Designing a helical minibinder against an 8-oxoguanine DNA glycosylase

An arginine on a loop, set between a tyrosine and a phenylalanine, was the most distinctive residue of this site. The target was the 8-oxoguanine DNA glycosylase/AP lyase from the Bacteroidota/Chlorobiota group, and the binder had 94 residues. All structures and binding effects described here were computed, not measured.

Target sequence: MKLTPKNDTLHELFERYQASKGEIQSKLAEFKNVPKEEHFYELCFCICTPQSKALHALKVVENLKTENFFLNPFDATDILRNPEHYIRFHNQKAKNLVSIQMQWSTIAHQLSLDTNAIQKRDWLSENIRGIGMEESAHFLRNIGEFGVAILDRHILKHLVELNVIDEYPVSMNRKLYLEIERKWKEFCEKVHIPMEEMDLLFWSMETGVILK

Starting binder: GLSPELQESLAESMEELREFRALTDDSEAFSRVLKAEYEAFMEEVKKAAGIDAELLERLSRSARRQFRALTGAQFGEEPLAMFDEIDAEYRRRQ

The arginine was the target's R88, and its aromatic neighbours were Y86 and F89. The binder's first two helices met this loop, with S9, S13 and E37 reaching the arginine. The starting binder served as the baseline until a variant outranked it.

In trial 1, introducing E12Q/R32L into the binder improved predicted binding. Q12 lay against target F89 as the glutamate had. L32 stayed on target P83 but gave up the arginine's salt bridge to target E84. Leucine may have suited the nonpolar proline ring, though neither substitution was tested alone. Both entered the baseline.

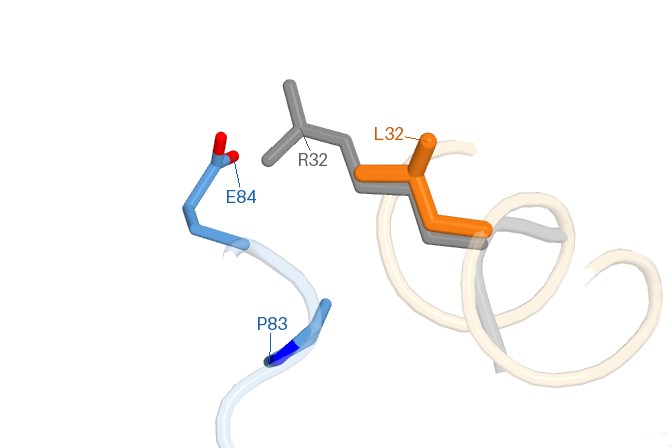
R32L beside target P83 and E84, with the old side chain gray, the new one orange and target residues blue. Throughout, dashed lines are the polar contacts of just the one model drawn; the description keeps to bonds found in a majority of the models.

In trial 2, the predicted effect of E16K/G50Q on binding was a large reduction. The variant could not be placed reliably on the target. In the baseline, E16 hydrogen-bonded to the backbone of target F89 and H90, while G50 only grazed target Y168. Lysine cannot accept hydrogen bonds from backbone amides as a carboxylate can, a plausible cause of the loss.

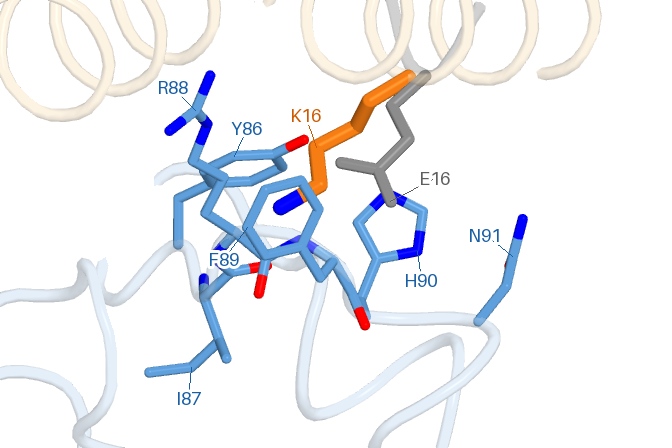
E16K, laid onto the earlier design's pose, beside target residues Y86 to N91.

The expected effect on affinity of E16L/F20I/A29W, trial 3, was strongly detrimental. Again no dependable binding arrangement emerged. Leucine removed the carboxylate at binder position 16, and the other substitutions reshaped side chains that had rested on target P83. Lost hydrogen bonding, crowding by tryptophan, or both could have been responsible.

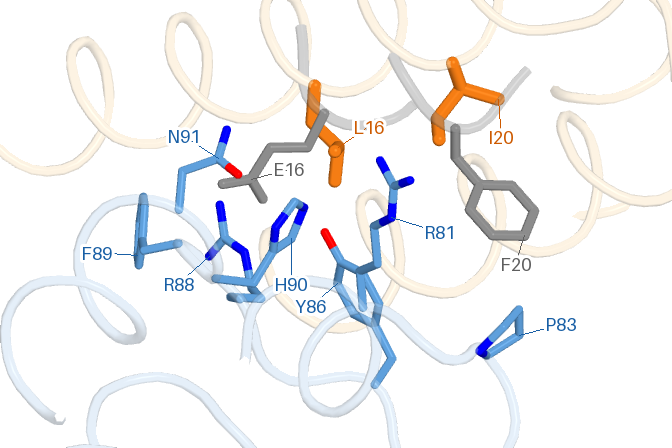
E16L and F20I near target R81, P83, Y86, F89 and H90.

Trial 4 looked at Q12M/V33F, and the prediction was reduced binding. M12 remained on target F89. Where V33 had touched target P83 and Y86, F33 met Y86 and H90. The binder shifted, its F20 and A29 leaving target P83 and its L23 leaving target R81, which suggested that the ring was too bulky for the original fit.

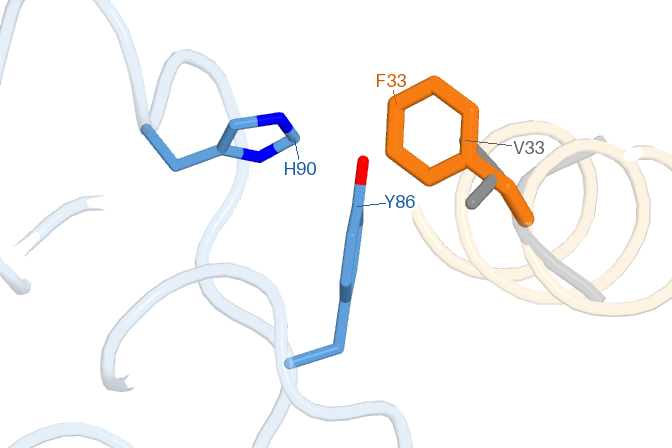
V33F with target Y86 and H90, the old binder laid onto the new pose.

In trial 5, the modelled grip of the L32R/E44T variant loosened sharply. R32 still lay on target P83, whereas the shorter T44 hardly reached target Q51, against which the glutamate had packed. These modest changes did not explain so large a drop.

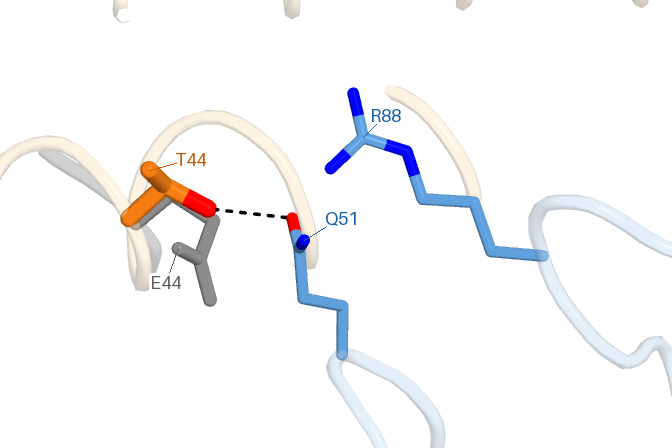
E44T beside target Q51 and R88.

Introduced in trial 6, L23E/A40S/E44Q impaired predicted binding. E23 replaced packing on target R81 with a salt bridge. S40 hydrogen-bonded to target R88, where alanine had simply packed, and to the backbone of target Q51, while Q44 added a hydrogen bond to that glutamine. However, binder E16 lost its backbone bond to target F89 and its packing there and on H90. The new polar contacts apparently did not compensate.

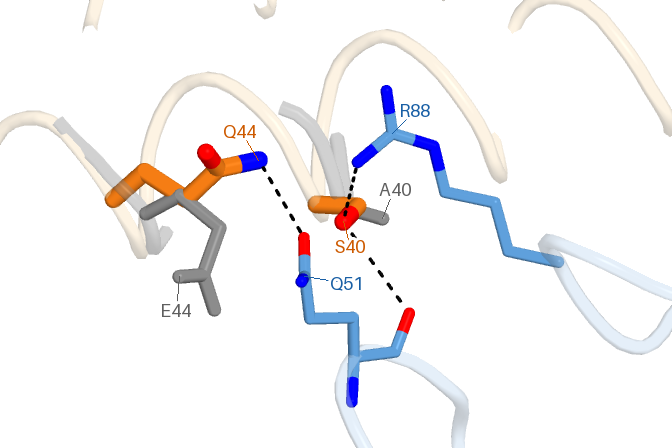
A40S and E44Q beside target Q51 and R88.

Against the baseline, the computed effect of E19H/G50M in trial 7 was a large reduction in binding. M50 packed against target Y168 and V170, but H19 lost the glutamate's hydrogen bond to target N91. Bonds from binder S9 to target R88 and from binder E16 to target F89 also disappeared. Packing at the edge seemed a poor exchange for hydrogen bonds at the central loop.

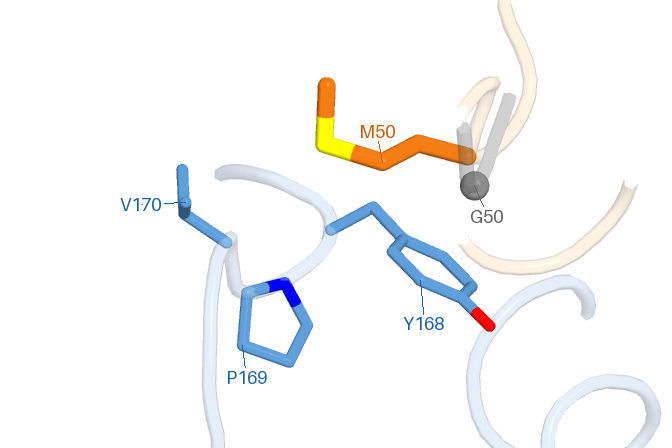
G50M beside target Y168, P169 and V170.

For S9Q/E19T/V33L, trial 8, the expected effect on affinity was severely detrimental. L33 kept valine's contacts with target P83 and Y86, but Q9 and T19 lost the hydrogen bonds to target R88 and N91, respectively. Binder E16 gained a bond to target H90 while letting go of F89. A weakened hold on the loop was again a likely explanation.

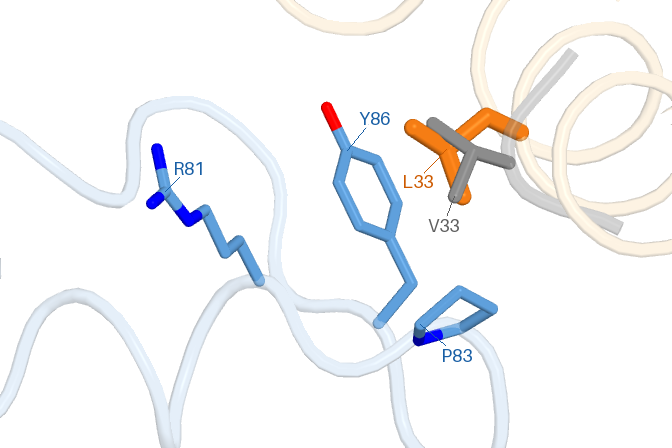
V33L beside target R81, P83 and Y86.

Trial 9 examined Q12V/A29V, and the prediction was enhanced binding. V12 offered target F89 a wholly nonpolar partner in place of glutamine, plausibly a better match, while V29 touched target P83 less than alanine had. Target R88 gained packing from binder F41 and a salt bridge from binder E44, but lost its bond to binder S9. Target K53 lost both a salt bridge and a nearby like charge. The pair was carried forward.

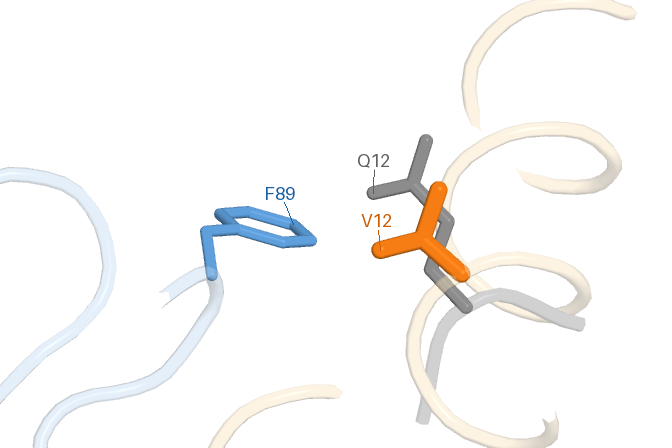
Q12V beside target F89.

The predicted grip of the L10K/S13L variant, trial 10, loosened greatly, and no trustworthy complex was obtained. Binder S13 had hydrogen-bonded to target R88, which binder L10 only brushed. Removing the hydroxyl and placing a positive charge near the arginine could each have hurt.

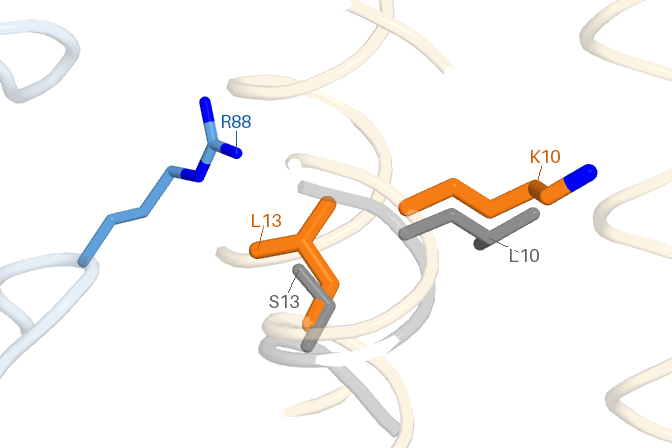
S13L and L10K around target R88.

When introduced in trial 11, L32Y/E44Y impaired modelled binding. The tyrosines preserved packing on target P83 and Q51, and binder S9 gained hydrogen bonds to target Q51 and R88. Y44 could not keep the salt bridge to that arginine, however, which may have outweighed the gains.

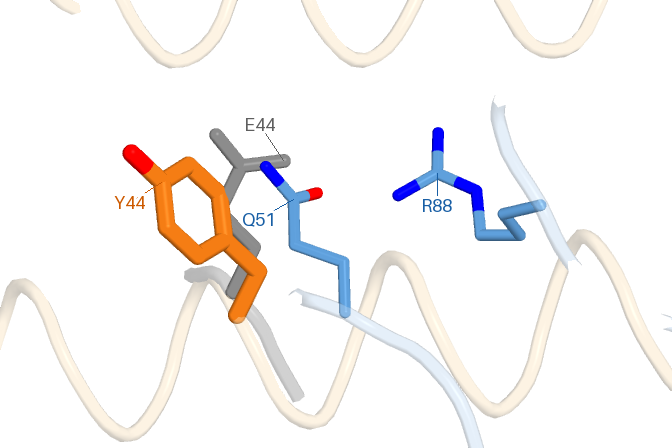
E44Y beside target Q51 and R88.

In trial 12, the predicted effect of L10E/F41Q was a steep reduction in binding, with the binder's placement left uncertain. Binder F41 had lain against target R88, and binder L10 had been marginally in contact. Making both polar may have disturbed packing around the arginine or between the binder's own helices.

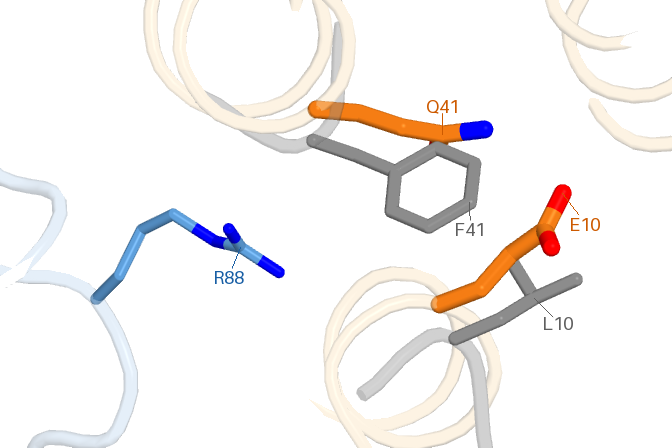
F41Q and L10E around target R88.

The expected effect on affinity of V29A/E37Q/A40G, trial 13, was beneficial. A29 settled back onto target P83. Q37 kept its contacts with target Y86 and exchanged the salt bridge to target R88 for a hydrogen bond. Where A40 had scarcely touched that arginine, the backbone of G40 bonded to it, perhaps because losing the methyl group allowed a closer approach. Binder F41 left the arginine, but S9 regained its bond to it. Binder E16 also bonded to target Y86, and binder E39 paired with target K53. All three substitutions joined the baseline, their separate contributions unknown.

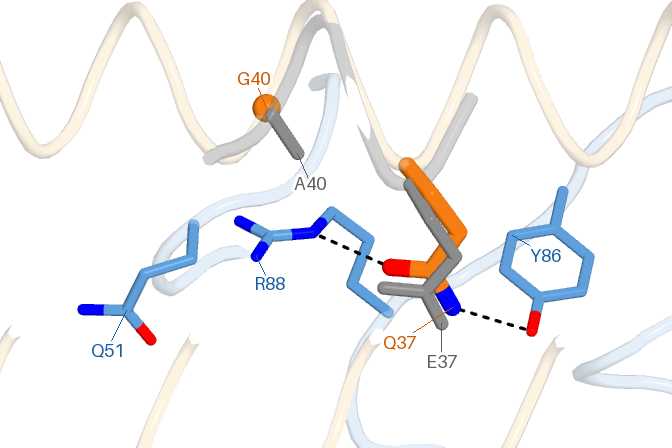
E37Q and A40G with target Q51, Y86 and R88.

Trial 14 turned to S9A/L32R/E44R, with a prediction of reduced binding. R32 formed a salt bridge to target E84, but A9 lost serine's hydrogen bond to target R88, and R44 replaced that arginine's acidic partner with a like charge. Stripping these partners from the arginine probably cost more than the new bridge supplied.

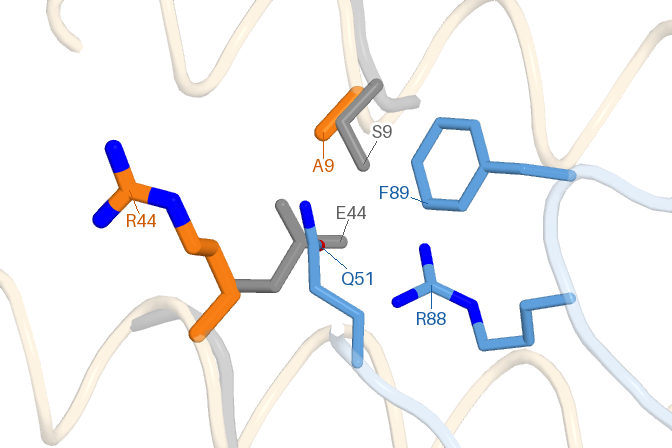
E44R and S9A near target Q51, R88 and F89.

In trial 15, the modelled grip of the F20I/L32K variant neither tightened nor loosened appreciably. I20 packed against target R81 and Y86 instead of P83. K32 kept contact with target P83 and added a salt bridge to target E84, while binder E19 paired with target R81. The extra bridges brought no clear net gain, and the baseline stood.

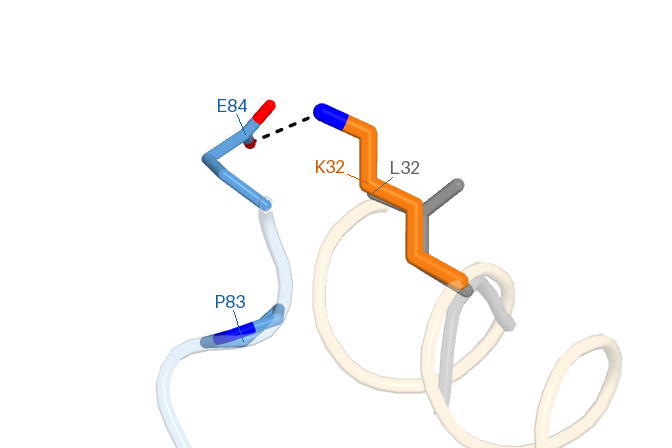
L32K beside target P83 and E84.

The best design was therefore that of trial 13. It differed from the start by E12V/R32L/E37Q/A40G and ranked far above it in predicted binding.

Final binder: GLSPELQESLAVSMEELREFRALTDDSEAFSLVLKAQYEGFMEEVKKAAGIDAELLERLSRSARRQFRALTGAQFGEEPLAMFDEIDAEYRRRQ

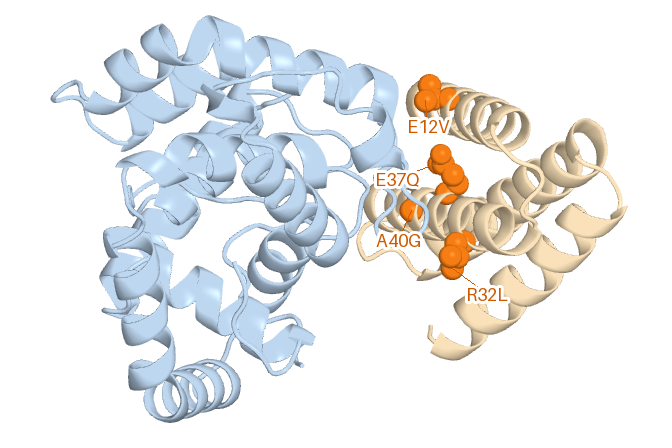
The whole final complex, with the target pale blue, the binder pale orange and side chains that differ from the start as orange spheres.

Although substitutions were only ever judged in groups, the predictions favored a binder that surrounded target R88 with polar partners: serines at 9 and 13, glutamine at 37, the backbone of glycine at 40 and glutamate at 44. They also favored glutamate at 16 for the backbone of target F89 and H90, and at 19 for target N91. Compact nonpolar side chains suited the rings, with valine at 12 on target F89, alanine at 29 on target P83 and valine at 33 on target P83 and Y86. Binder F20 and L32 also covered the proline, though isoleucine and lysine together were tolerated. The changes to avoid, by these predictions, were replacing the binder's serines at 9 and 13 or its glutamates at 16, 19 and 44, enlarging position 33, making positions 10 and 41 polar, and adding peripheral contacts at the expense of the central loop.